# Interface edits in an antibody Fv designed against a YabP/YqfC family protein

The target was a YabP/YqfC family sporulation protein from Eubacteriales, or possibly one domain of it. Its modelled site comprised β-strands bearing both hydrophobic and charged side chains, together with adjoining loops.

Target sequence: MTQVHFYDQTCVHVDGYRQIVSFDTTQVLLRCKKNMLVIEGNALRIASFDEAEITVRGDIAAVRWKVEEAEKHA

Starting Fv: VH: QVQLQESGAELMKPGASVKLSCKTSGYDITEHIMEWLKQRPGHGLEWVGEIYPGYGYIKYNEKFKGRATFTADTSSNMAYMQLSSLTTEDSAIYYCARINTEGLYTDIYWGQGTSVTVSS VL: DIVMTQSPSSLSVSAGEKVTLSCKSSQSDLPEKLLKFLLAWYQQKPGQAPKLLIYGASTRYSGVPDRFTGSGSGTDFTLTISSVQAEDLAVYYCQNIIFSPKTFGAGTKLELK

Predicted structure:
């Protein structure tokens, strides 16, 4: 089960992610069990992580799920 | 067995567009990221970008923004890269590579590469 | 963009020699664990696609001989080949595998004297 905790507008802590897919200073993409979690903002950095938990700091603008698109063609 | 088979060599004129294909087998193309890479002699490897067909996620290297387009046809297990406004600097070998996103990300599978030659 | 700087650009060595290849990352504002996590080494022989050697800076991929050793501290990473063999003649690349754009170093060409 993935849990997302916000600490003010400067920190997001995610518990239960599977893989860091990619990141830069404006976006962090995490693979979770069924979906991707997208953290958007400015001056983003990964402050800490382990196999199940990750902390992202910066100016957090949005956190959204990107849902699997079954049978969709790109 | 996971396999990626890329399309054949292309001879192109400056200003044209080319569409390269990467046929996959042994996995569902929606399950993993497909990366595209460029290799010029003497310039090493360059990341063009990636597509995650199952999630509609596409990211381009800014250096190729507006010229590279990634698509996928999941019913035929085909991934495509189109590169427009070709110059001689686009002459390179282009690879597709599948990155594992549902386990060990180190299980990478590479195509054999497609040679593109752009000459005036 | 993270710049991956490899040195030397080429090496000429005799069989059996120990070699050390360098890769330096321009990104220093990340936790050291993440700097190591994003760092991979590849071997590319002529006419072939690259092959993964080392991931997470120091972990050998399955089937990679023990003579290949990756290490790193801060932003400075090395690939060491303890006793070079003829089949090790290749170009070696390091890569940042996560931070977009996912950049490669320019490569180090290993040649036999």
């Amino acid at each position: 089960m993935t849990q997302v905790h916000f600490y003010d507008q400067t920190c997001v802590h995610v518990d239960g992610y599977r893989q860091i897919v990619s990141f830069d200073t404006t976006q962090v993409l995490l693979r979770c069990k069924k979906n991707m979690l997208v953290i958007e903002g400015n001056a983003l950095r990964i402050a800490s992580f382990d196999e199940a938990e990750i902390t992202v700091r910066g100016d957090i603008a949005a956190v959204r799920w990107k849902v699997e698109e079954a049978e969709k063609h790109a | 067995q996971v396999q990626l088979q890329e399309s054949g060599a292309e001879l192109m004129k400056p200003g044209a567009s080319v569409k390269l294909s990467c046929k996959t087998s042994g996995y569902d193309i929606t399950e993993h990221i497909m990366e595209w890479l460029k290799q010029r002699p003497g310039h090493g490897l360059e990341w063009v970008g990636e597509i995650y067909p199952g999630y509609g996620y596409i990211k381009y290297n800014e250096k190729f923004k507006g010229r590279a387009t990634f698509t996928a046809d999941t019913s035929s297990n085909m991934a495509y890269m189109q590169l427009s406004s070709l110059t001689t600097e686009d002459s390179a070998i282009y690879y597709c590579a599948r990155i594992n996103t549902e386990g060990l990300y180190t299980d990478i599978y590479w195509g054999q590469g497609t040679s593109v030659t752009v000459s005036s | 963009d993270i710049v991956m700087t490899q040195s030397p650009s080429s090496l000429s060595v005799s069989a059996g020699e120990k070699v050390t290849l360098s890769c330096k990352s321009s990104q220093s504002d990340l936790p050291e664990k993440l700097l190591k996590f994003l760092l991979a080494w590849y071997q590319q022989k002529p006419g072939q696609a690259p092959k993964l050697l080392i991931y997470g800076a120091s972990t050998r991929y399955s089937g990679v001989p023990d003579r290949f050793t990756g290490s790193g501290s801060g932003t400075d990473f090395t690939l060491t080949i303890s006793s070079v063999q003829a089949e090790d003649l290749a170009v070696y690349y390091c890569q940042n595998i996560i931070f977009s754009p996912k950049t490669f170093g320019a490569g180090t060409k290993l040649e036999l004297k």

Binding was never measured; all structures and effects described here were computed by structure prediction. Numbering is sequential along each chain. Binder residues are labelled heavy or light, and all others belong to the target. Each variant was built on and compared with the reference, the best design up to that point.

## Heavy Y55I, light F37Y and light S100T

Heavy Tyr55 hydrogen-bonded to target Arg31, Lys34 and Lys66 and lay against Asn35, Met36, Val67 and Glu68. Light Phe37 touched target Phe49, and light Ser100 paired backbone to backbone with target Phe23. Following these edits, the binder was predicted to bind about as tightly as the starting design, which remained the reference.

None of the new residues held a steady contact, and the pose shifted. The contacts did not explain why these losses cost so little.

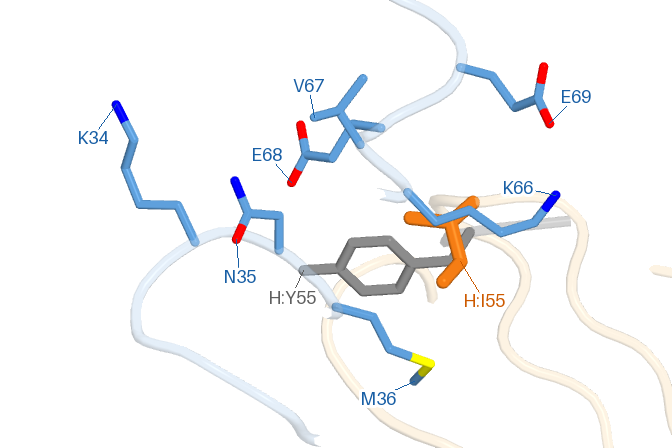
Heavy Y55I, with the old side chain in gray, the new one in orange, and target Lys34 to Met36 and Lys66 to Glu69 in blue. Dashes in these pictures mark polar contacts in a single prediction; the text follows the consensus of the predictions, so the two can differ.

## Light K33A

Light Lys33, in CDR-L1, rested on target Phe49 and hydrogen-bonded to its backbone. With K33A in place, the modelled binder appeared to roughly match the reference, and the edit was not kept.

Alanine still touched Phe49, suggesting that a small nonpolar contact sufficed and the hydrogen bond added little.

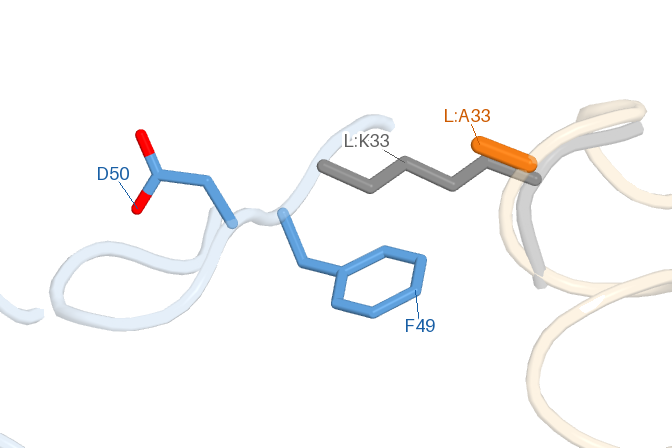
Light K33A beside target Phe49 and Asp50.

## Light K33F

The same lysine, with its packing and hydrogen bond at target Phe49, was changed to phenylalanine. By prediction, K33F probably impaired binding, and it was discarded.

The variant could not be placed reliably on the target. Since alanine had been tolerated, the bulky ring was a likelier cause than the missing charge.

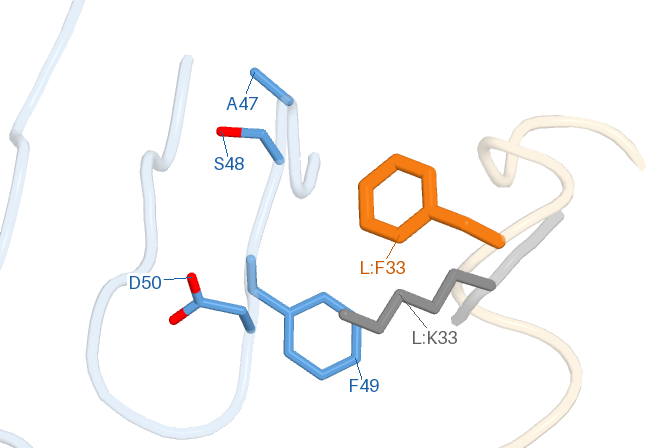
Light K33F with target Ala47 to Asp50.

## Light F99Q

Light Phe99, in CDR-L3, lay against target Phe23 and Asp24. Under F99Q, predicted affinity went up, and this variant became the reference.

Glutamine retained only the Phe23 contact. Elsewhere, heavy Ile33 reached target Val21, heavy Glu50 hydrogen-bonded to target Ser22, and light Leu38 replaced light Leu34 against Phe23, while light Lys102 lost its bond to the Val21 backbone. A flexible polar side chain may have let both chains settle better along this strand.

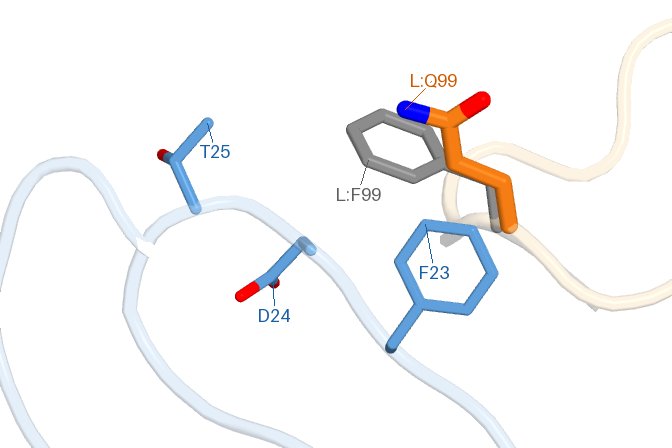
Light F99Q beside target Phe23, Asp24 and Thr25.

## Heavy I33L, Y55F and K59D

Heavy Ile33 touched target Val21, and heavy Lys59 formed a salt bridge with target Asp24. Heavy Tyr55 packed around target Met36 and Val67, with hydrogen bonds to Arg31, Lys34 and Lys66. The model's output for these edits was improved binding, and all three were carried forward.

Leucine kept the Val21 contact. Phenylalanine stayed in place, exchanging the hydroxyl's bonds for packing on Arg31 and Lys34, whereas aspartate gave up the salt bridge and only grazed Ser22. Heavy Tyr52 now hydrogen-bonded to target Arg31, and heavy Glu102 paired with target Arg18. These gains may have outweighed the lost polar contacts, but no single edit could be credited.

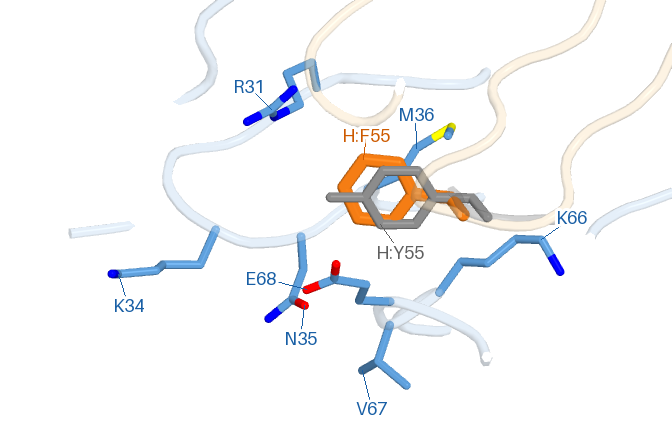
Heavy Y55F among target Arg31, Lys34 to Met36 and Lys66 to Glu68.

## Light F37S

Light Phe37, in CDR-L1, contacted target Ile20 and Phe49. F37S was computed to be unfavorable for binding and was not retained.

Serine scarcely reached Phe49, and heavy CDR-H3 lost contacts with target Tyr17, Arg18 and Arg31. The small polar side chain probably left a hydrophobic patch poorly covered.

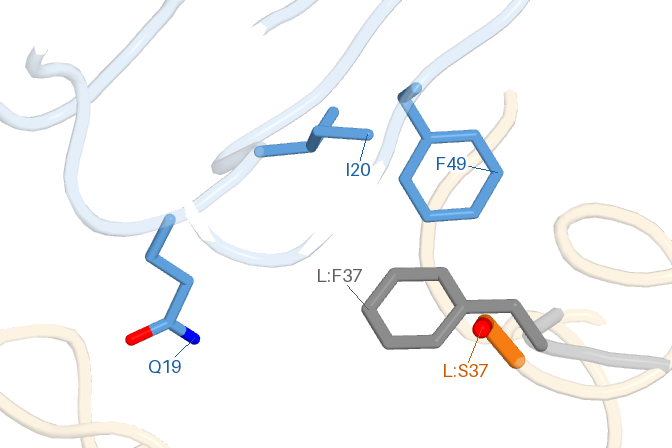
Light F37S near target Gln19, Ile20 and Phe49.

## Light I98L

Light Ile98, in CDR-L3, packed against target Ile20, Ser22 and Phe23 and shared a backbone hydrogen bond with Phe23. Following I98L, the binder was expected to bind more tightly, and it became the reference.

Leucine preserved all but the Ser22 contact. Heavy Thr101 gained a bond to the target Ile20 backbone and heavy Leu104 reached target Phe49, although heavy Glu102 lost its salt bridge with target Arg31. Moving the side-chain branch away from the backbone may have allowed a better fit for CDR-H3.

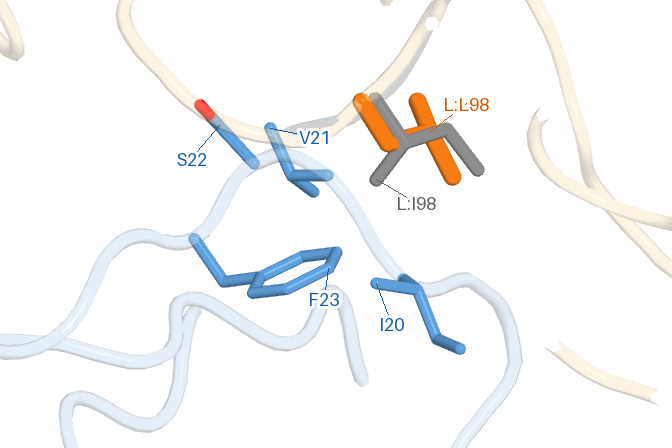
Light I98L against target Ile20 to Phe23.

## Heavy L33F, light K33R and light L98K

Heavy Leu33 touched target Val21, light Lys33 engaged target Phe49, and light Leu98 lay on target Ile20 and Phe23. With these edits in place, the modelled binder appeared to fall far short of the reference, which was kept.

No reliable binding pose emerged. Placing a charge against hydrophobic Ile20 and Phe23 was a plausible cause, as was crowding at Val21, but the edits could not be separated.

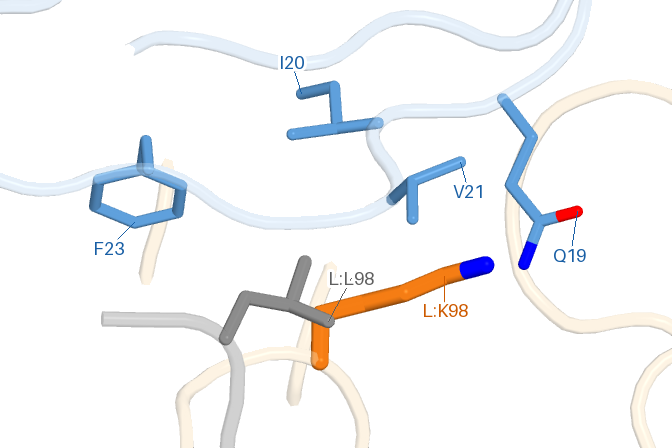
Light L98K with target Gln19, Ile20, Val21 and Phe23.

## Heavy Y57Q, heavy G103Q and light K102L

Heavy Tyr57 rested on target Leu29, heavy Gly103 paired with the target Arg18 backbone, and light Lys102 hydrogen-bonded to target Ser22. According to the prediction, these edits probably impaired binding severely, and they were dropped.

The pose was too uncertain to assign contacts. Losing an aromatic ring, glycine's backbone freedom or a hydrogen-bond donor could each have contributed.

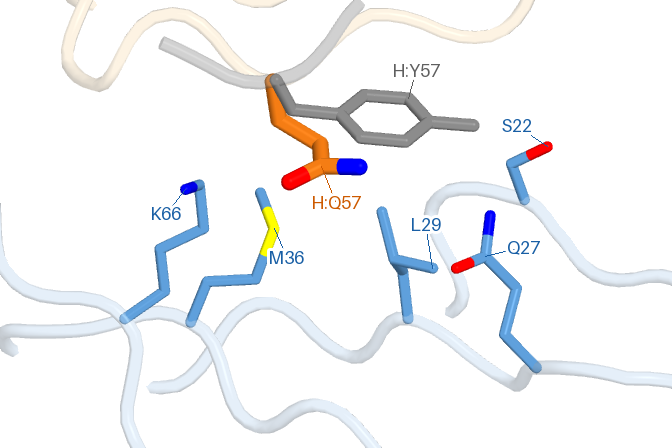
Heavy Y57Q, overlaid on the reference pose, with target Ser22, Gln27, Leu29, Met36 and Lys66.

## Light P31L

Light Pro31, in CDR-L1, touched target Ala47. Under P31L, computed affinity went down, so the proline stayed.

Leucine kept that contact and, like light Asp29, gained a backbone bond to target Ile46. However, light Lys33 left target Phe49, and heavy Glu50 lost its bond to target Ser22. Proline may have held the loop in a shape that better served the whole interface.

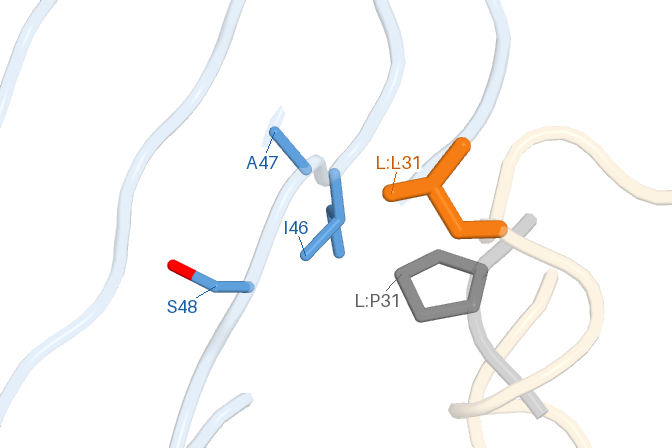
Light P31L beside target Ile46, Ala47 and Ser48.

## Heavy Y52E

Heavy Tyr52, in CDR-H2, packed against target Val21 and Met36. The model's output for Y52E was greatly impaired binding, and the reference stood.

Glutamate formed a salt bridge with Arg31 and still touched Met36, but no longer covered Val21. The ion pair apparently could not repay the lost ring packing and the cost of desolvating a carboxylate.

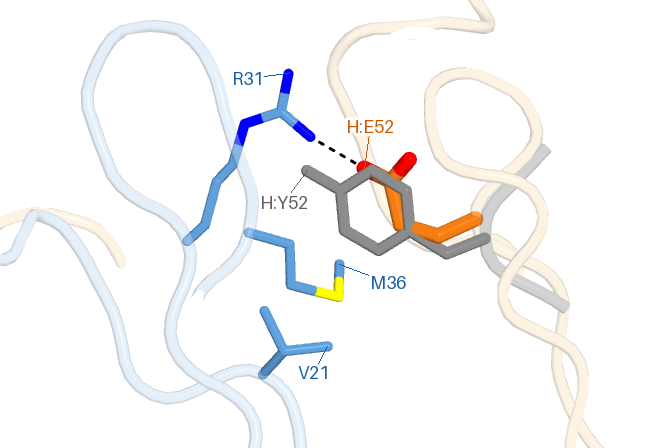
Heavy Y52E among target Val21, Arg31 and Met36.

## Heavy Y52G, Y57R and N100F

Heavy Tyr52 contacted target Val21 and Met36, heavy Tyr57 contacted target Leu29, and heavy Asn100 grazed target Gln19. The combination was predicted to be strongly unfavorable for binding and was set aside.

Arginine kept the Leu29 contact and added a salt bridge with Asp24 and a hydrogen bond to Gln27. Glycine made no stable contact, and the new phenylalanine only brushed Gln19. Heavy Gly54 and heavy Phe55 also lost contacts, suggesting that CDR-H2 had loosened despite its added polar bonds.

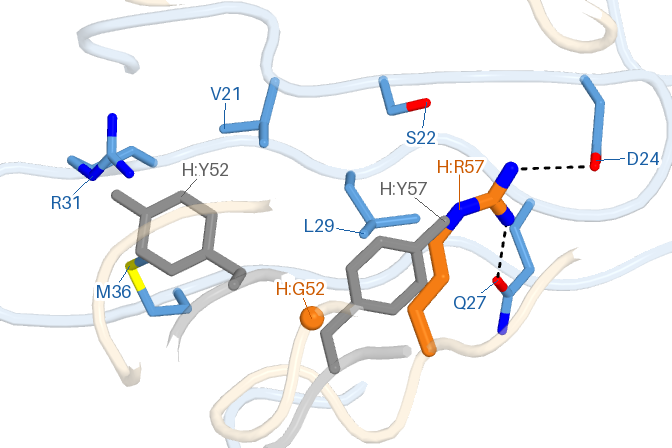
Heavy Y57R and Y52G with target Val21, Asp24, Gln27, Leu29, Arg31 and Met36.

## Heavy Y57L

Heavy Tyr57, which lay on target Leu29, was here changed alone. Following Y57L, the binder was predicted to bind less tightly, and the tyrosine was retained.

Leucine touched Met36 and Lys66 instead of Leu29, and heavy Phe55 lost its backbone bond to target Lys66. Hydrophobicity alone seemed insufficient without the ring's reach and shape.

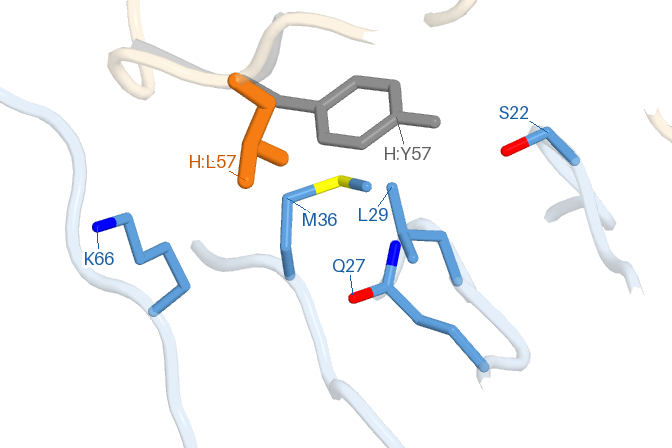
Heavy Y57L near target Ser22, Gln27, Leu29, Met36 and Lys66.

## Heavy G54K, D59K and Y105N

Heavy Gly54 paired with the target Glu69 backbone, heavy Asp59 sat near the like-charged target Asp24, and heavy Tyr105 had no consistent contact. With these edits in place, the modelled binder appeared to outbind the reference, and it took over that role.

Heavy Lys54 kept the backbone bond, lay against target Glu68 and hydrogen-bonded to the target Lys34 backbone. Heavy Lys59 restored the salt bridge with target Asp24, while heavy Asn105 made no lasting contact. Heavy Glu102 also regained its pairing with target Arg31. Better charge complementarity was a likely reason, although no edit was tested alone.

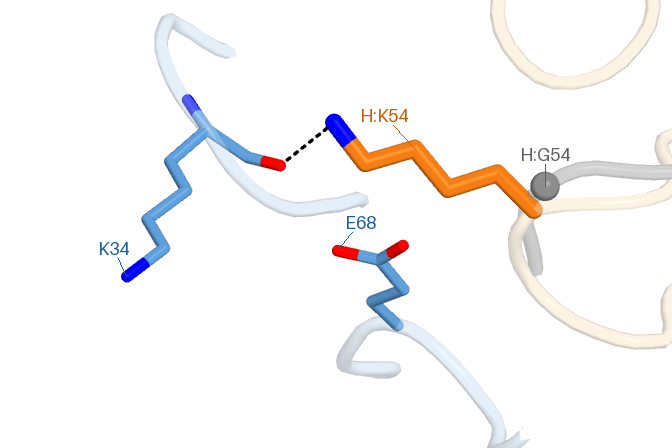
Heavy G54K beside target Lys34 and Glu68.

## Heavy Y52V, light L30P and light L98Y

Heavy Tyr52 now touched target Val21 and Arg31, light Leu30 touched target Phe23 and Arg45, and light Leu98 engaged target Ile20 and Phe23. As modelled, these edits probably impaired binding, and they were not adopted.

Valine hardly reached Val21, and proline held no steady contact. The new tyrosine kept its Phe23 contacts and bonded to Ser22 through its backbone, but lost Ile20. Reduced hydrophobic packing across the three positions may have been responsible.

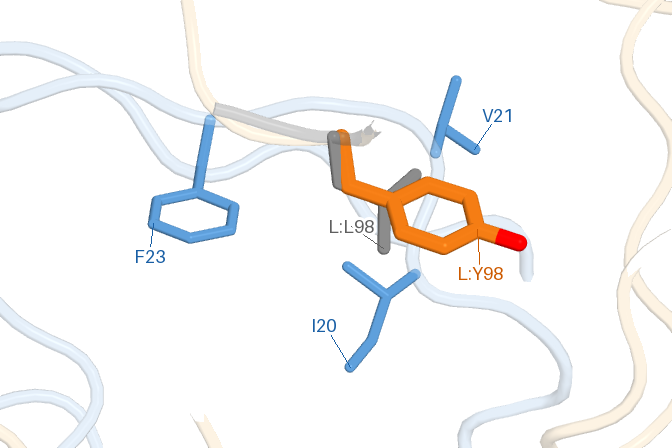
Light L98Y with target Ile20, Val21 and Phe23.

## The resulting design

The best design carried heavy I33L, G54K, Y55F and Y105N with light I98L and F99Q; heavy position 59 had returned to lysine. It was predicted to bind far better than the starting Fv, through a confidently modelled interface.

Final Fv: VH: QVQLQESGAELMKPGASVKLSCKTSGYDITEHLMEWLKQRPGHGLEWVGEIYPKFGYIKYNEKFKGRATFTADTSSNMAYMQLSSLTTEDSAIYYCARINTEGLNTDIYWGQGTSVTVSS VL: DIVMTQSPSSLSVSAGEKVTLSCKSSQSDLPEKLLKFLLAWYQQKPGQAPKLLIYGASTRYSGVPDRFTGSGSGTDFTLTISSVQAEDLAVYYCQNILQSPKTFGAGTKLELK

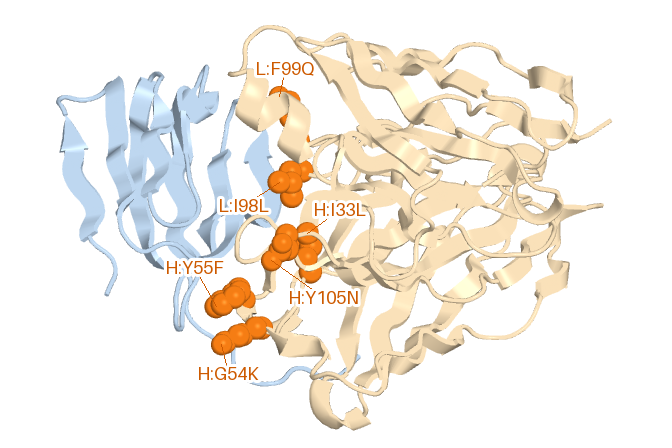
The whole final complex, with the target in pale blue, the binder in pale orange and side chains that differ from the start as orange spheres.

## What the predictions favored

The predictions favored hydrophobic cover and backbone pairing along target Ile20 to Phe23. Light position 98 did best with leucine, and light position 99 with glutamine rather than phenylalanine. Near target Ala47 and Phe49, light Pro31 and the ring of light Phe37 were preferred, while light position 33 accepted lysine or alanine but not phenylalanine.

In the heavy chain, the favored arrangement placed aromatic rings at positions 52, 55 and 57 over target Val21, Leu29 and Met36, with the clearest evidence for the tyrosines at 52 and 57. Lysines at heavy positions 54 and 59 suited target Glu68 and Asp24, although that support came from combined edits.

The predictions argued against replacing heavy Tyr52, heavy Tyr57 or light Phe37 with smaller or polar side chains and, less certainly, against charge or bulk at light position 98. New salt bridges or hydrogen bonds often failed to compensate when established packing was lost.